Fitting a nanobody to an ABM domain-containing protein

How can a binder grip a surface that mixes oily side chains with histidines, glutamates and exposed backbone? Nonpolar groups favor burial, while polar groups need new partners when they lose their water. That is the problem posed by this site on an ABM domain-containing protein, and the binder here is a nanobody. All structures and binding effects below, however believable, are computed rather than measured.

The target sequence: MIYEIALLPIHPTHVDTFTHAFAEVAPLLSRAKGHVSHVLAQGIESPHQFNLIVQWQTLEDHAPGFEASEDHQVFMAHLTPYFSEEPTVYHVQGGAFETHAPTSPGGARLDDNRPTP

The starting nanobody: QVQLVESGGGLVQAGGTLKLSCAASGSISSINQLAWYRQAPGKQRELVASINTVGITIYADSVKGRFTISKDNAENTLYLRMNSLKPEDTAVYYCKALTFEDSRFRSYWGQGTQVTVSS

Predicted structure:
Amino acid sequence: MIYEIALLPIHPTHVDTFTHAFAEVAPLLSRAKGHVSHVLAQGIESPHQFNLIVQWQTLEDHAPGFEASEDHQVFMAHLTPYFSEEPTVYHVQGGAFETHAPTSPGGARLDDNRPTP
Amino acid sequence: QVQLVESGGGLVQAGGTLKLSCAASGSISSINQLAWYRQAPGKQRELVASINTVGITIYADSVKGRFTISKDNAENTLYLRMNSLKPEDTAVYYCKALTFEDSRFRSYWGQGTQVTVSS
């Protein structure tokens, strides 16, 4: 599984309008061939720094696949006004996140039979 | 490669009007955003306004209602119309292009044009 990591620096005075703009164009990303899931995460240490994390089936589904599409042109057109500096984009390869049930009182796990990835 | 050349700066009295121009040349088809920044002596460069390929604009709060960013795609020229100028608007104004090509963002800057607003 491929993860795209996009570091998006946003103008401090436009954070709220950026998140609304992203929500409007997020369907263009969600419908892309090879898209699995994504999250737009706001920085805690740097609240004007956003991370767009996207799971792709393959690297080629993102670049050149999505990047060459008309949907990407619209996606970029709506988001680039908010960038305060050059975004950084890179990819990593890995498995899915592991999910663990909360520990019950006395240390017993809640009933979780799911196999690990 | 993108080259940017600003013009139209000068001296104006408070309340006056100026129009800045920025001519873009080179690999202009990769431009995703054009912007005006300004830098007063001893201060950091700050956003004034930006415009993207479909005409979506953003303005700094300090210039909203007074400044207008626009572009002429036929002439590859970015404009900034500045009305109701204040002494606080005195700065070197820079044109910036943000490009996206080969999966990479890059910024290009002009040399700047001086705007001086006298009280």

Residues are numbered sequentially along each chain, not by an antibody scheme. At the start, the nanobody's CDR1 loop touches target T80, CDR2 lies along target A77, H78, P81 and Y82, and CDR3 spans target E67, M76, F83 and E86. Each step makes substitutions in the nanobody and is compared with the parent, the best design so far.

1. What do F100A and S103R do to binding? They are predicted to impair it greatly, and the parent stays. In CDR3, F100 rests against target E67, H72 and M76, while S103 hydrogen-bonds to E67. The variant has no reliable bound model. Alanine removes the ring, and arginine, though opposite in charge to E67, may be too long to replace serine.

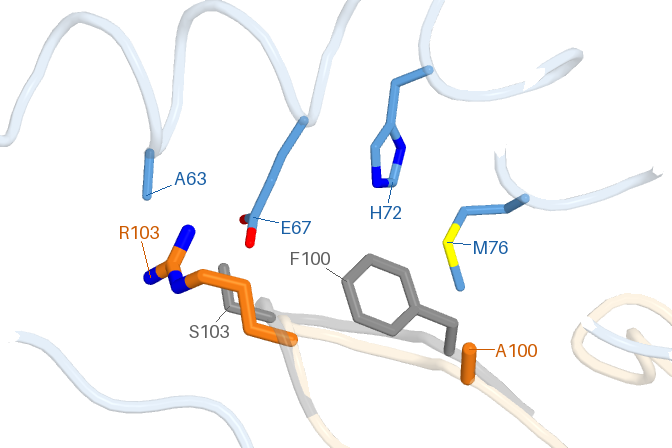
S103R and F100A near target A63, E67, H72 and M76, with old side chains gray, new ones orange and target residues blue. Here and below, any dashes link polar atoms that lie close in one sampled model; the description keeps to bonds found in a majority of the models.

2. With I58V, S103I and F105L, would the complex be more or less stable? Much less stable, by prediction, so none is kept. I58 in CDR2 contacts target H14, P81 and Y82, and F105 in CDR3 covers target M76, F83, E86 and P87. Both shrink, and isoleucine cannot supply the S103 hydroxyl. No convincing pose emerges to separate these effects.

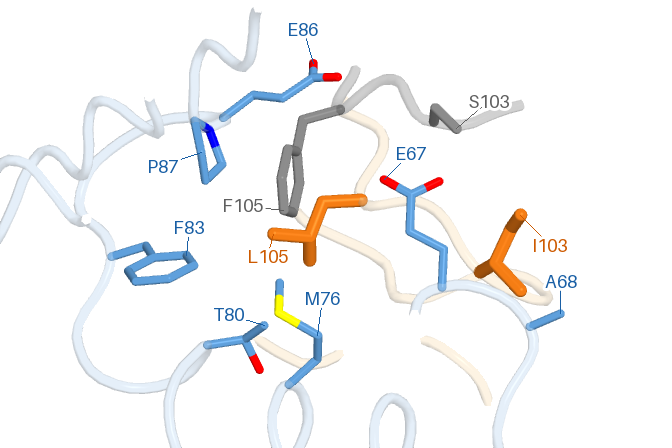
F105L and S103I beside target E67, M76, F83, E86 and P87.

3. Do N32L and F105L strengthen binding? No, predicted binding gets far weaker, and the parent remains. N32 in CDR1 leans on target T80, and leucine removes its polar amide. The model cannot place this variant with confidence. F105L recurs here, hinting that leucine covers the patch around target M76 and F83 less well than a ring.

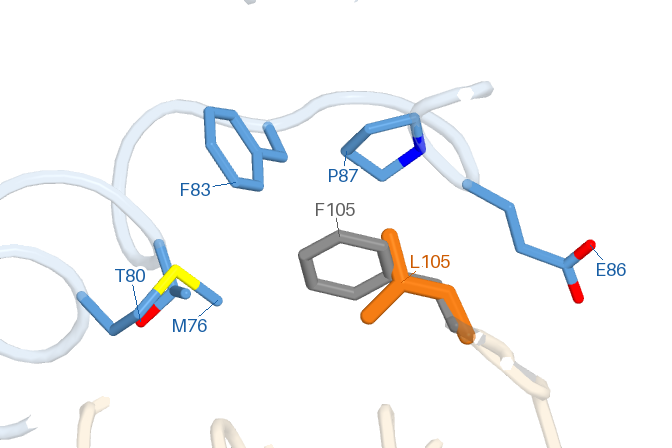
F105L, laid onto the parent's pose, with target M76, T80, F83, E86 and P87.

4. How do L34M, I58L and R106P affect binding? They sharply impair it in the prediction and are dropped. Nanobody L34 has no steady target contact and R106 only grazes target E86, so contacts explain little, and no dependable pose results. Proline may distort CDR3, or leucine's different branching may fit poorly against target P81 and Y82.

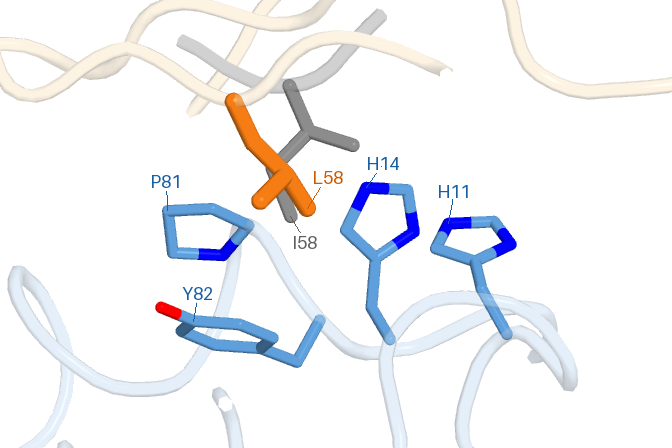
I58L among target H11, H14, P81 and Y82.

5. If Y59H, L98V and F105H went in, would the complex gain or lose stability? It is predicted to lose a great deal, leaving the parent in place. Y59 in CDR2 only brushes target H14, but L98 in CDR3 sits against target F83 and E86, next to F105. A shorter valine and a smaller, more polar histidine could thin this shared packing, though no trustworthy pose confirms it.

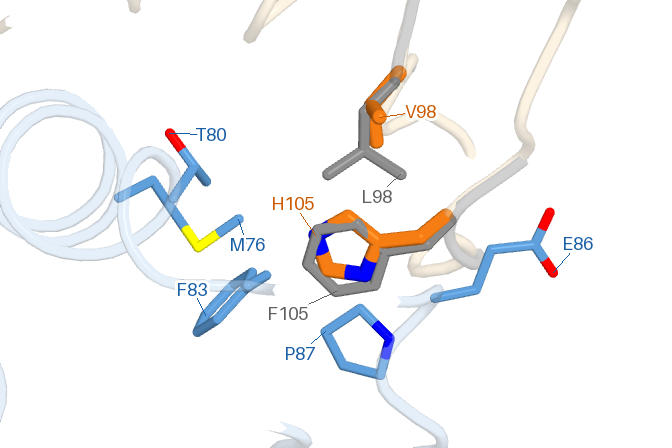
F105H and L98V, laid onto the parent's pose, facing target M76, F83, E86 and P87.

6. Do I58Q and F105W tighten the interaction? Yes, predicted binding strengthens, and this becomes the parent. W105 keeps the phenylalanine's partners and also reaches target T80, plausibly through its broader ring. Q58 hydrogen-bonds to target H14 but gives up Y82. Nearby, nanobody N52 gains a hydrogen bond to T80 and loses packing on A77 and P81, while nanobody S50 loses its bond to the P81 backbone. The gain belongs to the pair of substitutions.

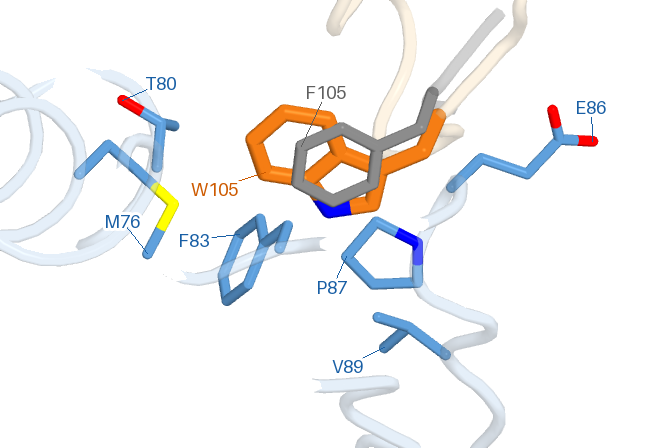
F105W with target M76, T80, F83, E86, P87 and V89.

7. What effect do I56V and W105V have? They strongly impair modelled binding and are discarded. V105 no longer reaches target M76, and CDR2 position 56 leaves target P81 to graze H14. The pose shifts: nanobody N52 loses its hydrogen bonds to A77 and T80, and nanobody Q33 trades the T80 backbone for H11 and the P81 backbone. The bulkier side chains may have held the nanobody in register.

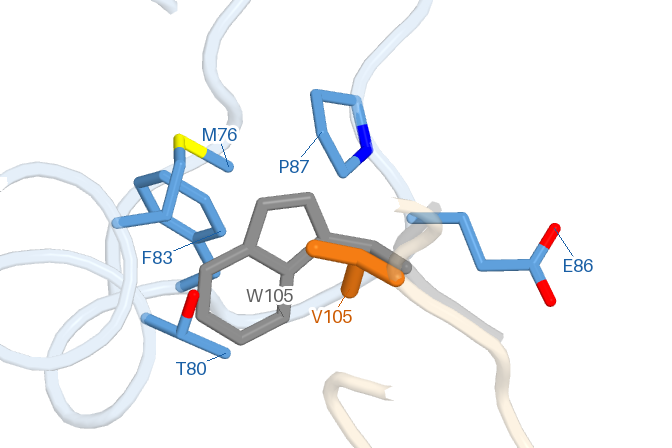
W105V near target M76, T80, F83, E86 and P87, with the old binder laid onto the new pose.

8. Would N32D, N52S and T53S make the complex more or less stable? Less stable, according to the model, so the parent stands. S52 keeps the hydrogen bond to the target A77 backbone and packs on P81, but loses the bond to T80. The D32 backbone bonds to T80, and position 53 skims A77 as before. With nanobody Q33 and S50 also gaining hydrogen bonds, the contacts do not explain the decline.

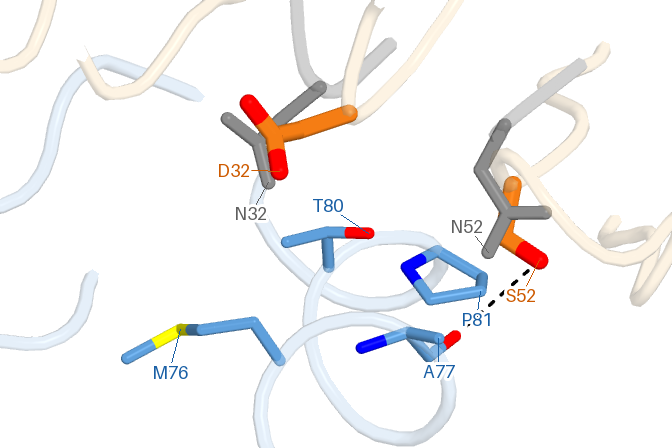
N52S and N32D alongside target M76, A77, T80 and P81.

9. Do N32D, I56F and S107D improve binding? No, it is predicted to be much weaker, and all are set aside. In the parent, S107 in CDR3 hydrogen-bonds to target E86, and I56 rests on P81. The variant finds no credible pose. Aspartate may repel E86, and phenylalanine may crowd P81.

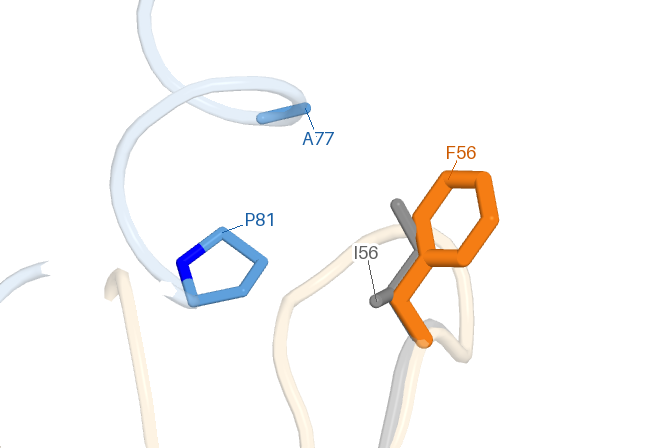
I56F, laid onto the parent's pose, by target A77 and P81.

10. What do F100L and S103V do to the interaction? They leave predicted binding about unchanged, and the parent is retained. L100 makes only faint contact with target E67 and H72. V103 loses the hydrogen bond to E67 but packs against target V89 and H91, while nanobody D102 comes close to the like-charged E67. The new packing may offset the losses, so neither the F100 ring nor the S103 hydroxyl appears indispensable.

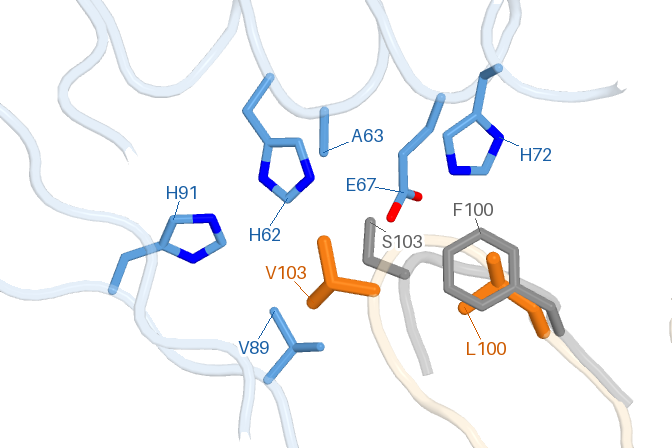
S103V and F100L with target E67, H72, V89 and H91.

11. With N52Y, V54I and I56V, would stability rise or fall? It is expected to fall steeply, so the parent continues. These CDR2 positions line a target helix, with N52 bonding to A77 and T80, V54 touching A77 and I56 touching P81. No reliable pose survives. Tyrosine may be too large for a position so close to the target backbone.

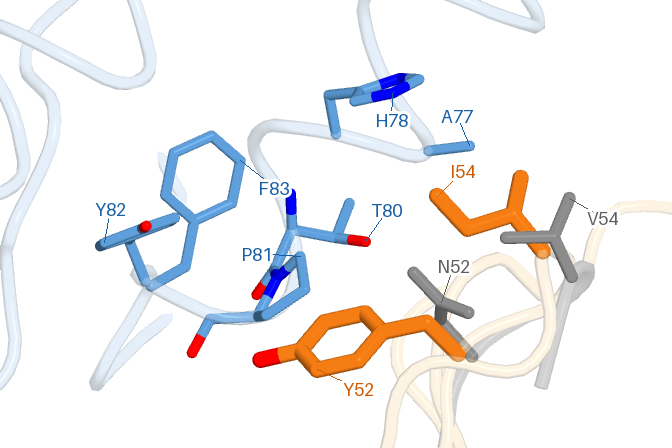
N52Y and V54I, laid onto the parent's pose, against target A77, H78, T80 and P81.

12. Do N52Y, L98Q and F100P strengthen binding? No, computed binding becomes far weaker, and none carries forward. The bound arrangement is again uncertain. Besides the tyrosine, glutamine puts a polar group where L98 packs on target E86, and proline constrains CDR3 where F100 meets target E67 and H72. Any of these could be responsible.

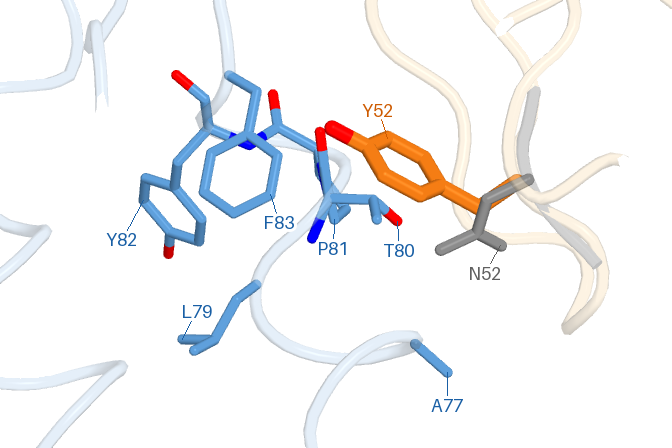
N52Y, laid onto the parent's pose, near target A77, T80, P81 and F83.

13. How do N32D and L98Q change binding? They are predicted to impair it severely, and the parent holds. N32 only lightly touches target M76 and T80, whereas L98 presses on E86. This variant has no convincing pose, while the N32D variant of step 8 has one. That casts suspicion on replacing the nonpolar leucine, without isolating it.

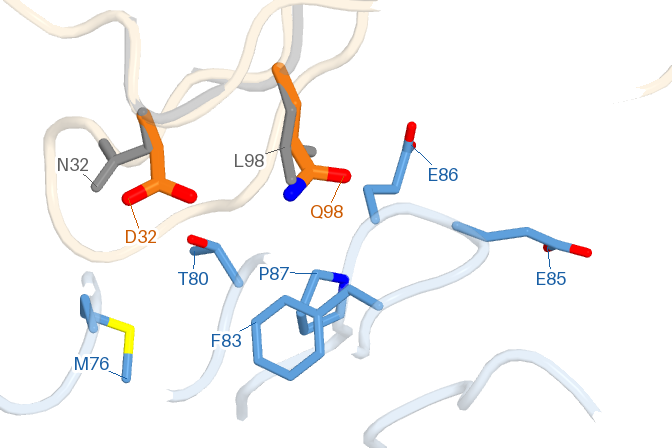
N32D and L98Q, laid onto the parent's pose, with target M76, T80, F83 and E86.

14. If N52S, T53S and Q58I went in, would the complex be more or less stable? Far more stable, by prediction, and this is the new parent. I58 gives up the hydrogen bond to target H14 but recovers packing on Y82. S52 loses the bond to T80, keeps the one to the A77 backbone and nestles against A77 and P81, while S53 still skims A77. Nanobody N32 and Q33 gain hydrogen bonds to T80 and the F83 backbone, respectively. The same serines appear in step 8 with D32 and Q58, so their neighbors evidently matter.

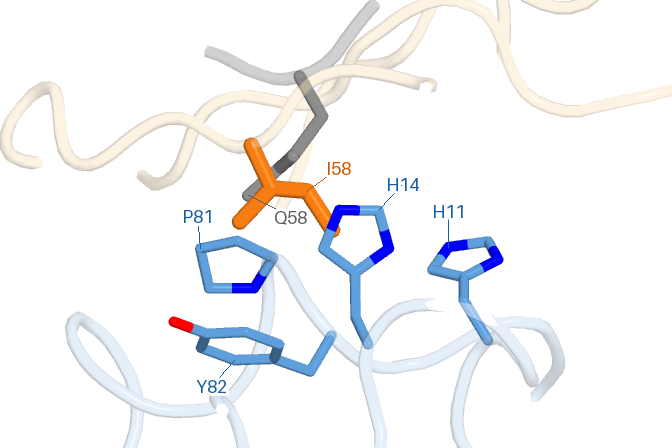
Q58I among target H11, H14, P81 and Y82.

15. Do S52D and Y59F strengthen the interaction? No, modelled binding is much weaker, and both are rejected. F59 preserves the backbone hydrogen bond to target H14. D52 still touches target P81 but loses both packing and its hydrogen bond at A77, and nanobody Q33 and S50 lose packing too. Aspartate is the likelier cause, since a carboxylate cannot donate a hydrogen bond to a backbone carbonyl.

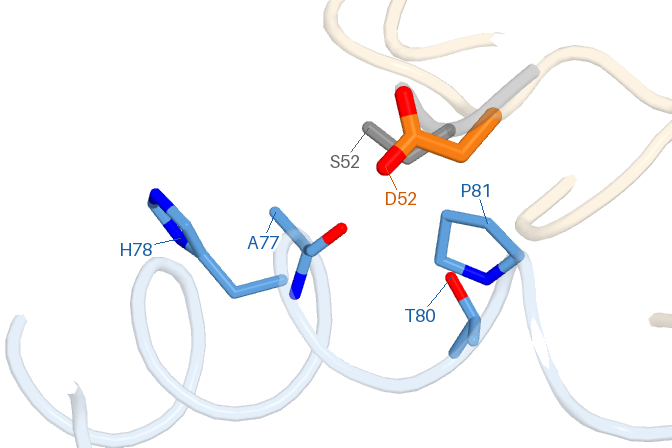
S52D beside target A77, H78, T80 and P81.

16. What do N32D, I56V and S107D do to binding? They impair it in the prediction, and the parent stays. V56 keeps target H78 and P81, but position 32 loses its backbone bond to T80. D107 still hydrogen-bonds to target E86, yet brings negative charges together. Nanobody W105 loses packing on F83 and E86, and nanobody K96 loses its bond to the S84 backbone, suggesting that repulsion loosens CDR3.

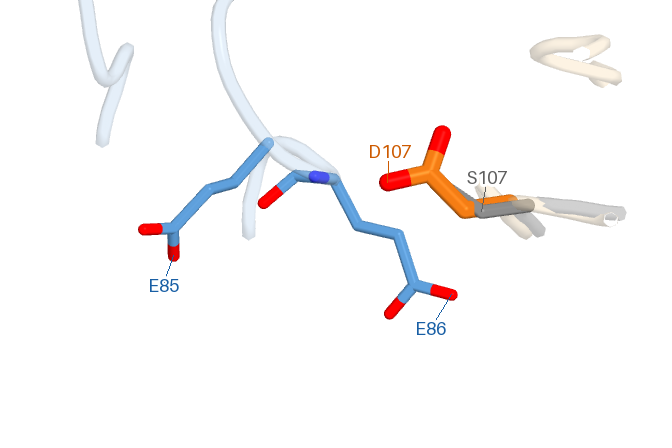
S107D next to target E85 and E86.

The best design is that of step 14. It carries N52S, T53S and F105W relative to the start, has a confidently modelled interface, and is predicted to bind far better.

Its sequence: QVQLVESGGGLVQAGGTLKLSCAASGSISSINQLAWYRQAPGKQRELVASISSVGITIYADSVKGRFTISKDNAENTLYLRMNSLKPEDTAVYYCKALTFEDSRWRSYWGQGTQVTVSS

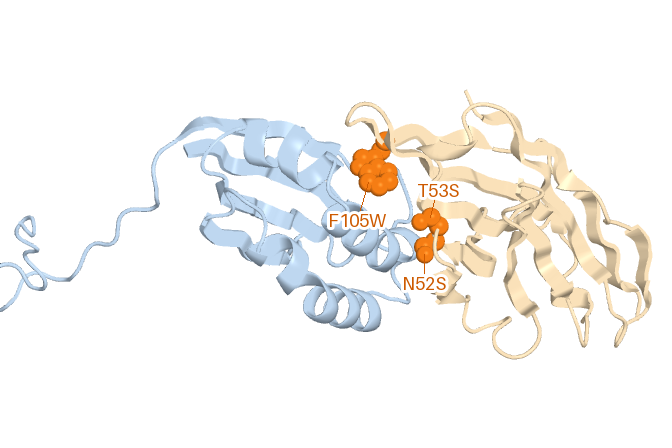
The whole final complex, with the target pale blue, the binder pale orange and side chains that differ from the start as orange spheres.

What, then, does this target want? The predictions favor a large aromatic side chain at nanobody position 105, with tryptophan spanning target M76, T80, F83, E86 and P87, and leucine beside it at 98. In CDR2 they favor a small, neutral hydrogen-bond donor at 52 for the target A77 backbone, and isoleucines at 56 and 58 around target P81. Neutral polar residues complete the interface, with nanobody N32 and Q33 at target T80 and nanobody S107 at target E86. Positions 100 and 103 allow some exchange of polar contact for packing.

The predictions disfavor smaller residues at 105, tyrosine at 52, glutamine at 98, and aspartate at 32, 52 or 107. Because every substitution comes with others, these preferences are inferences from combinations.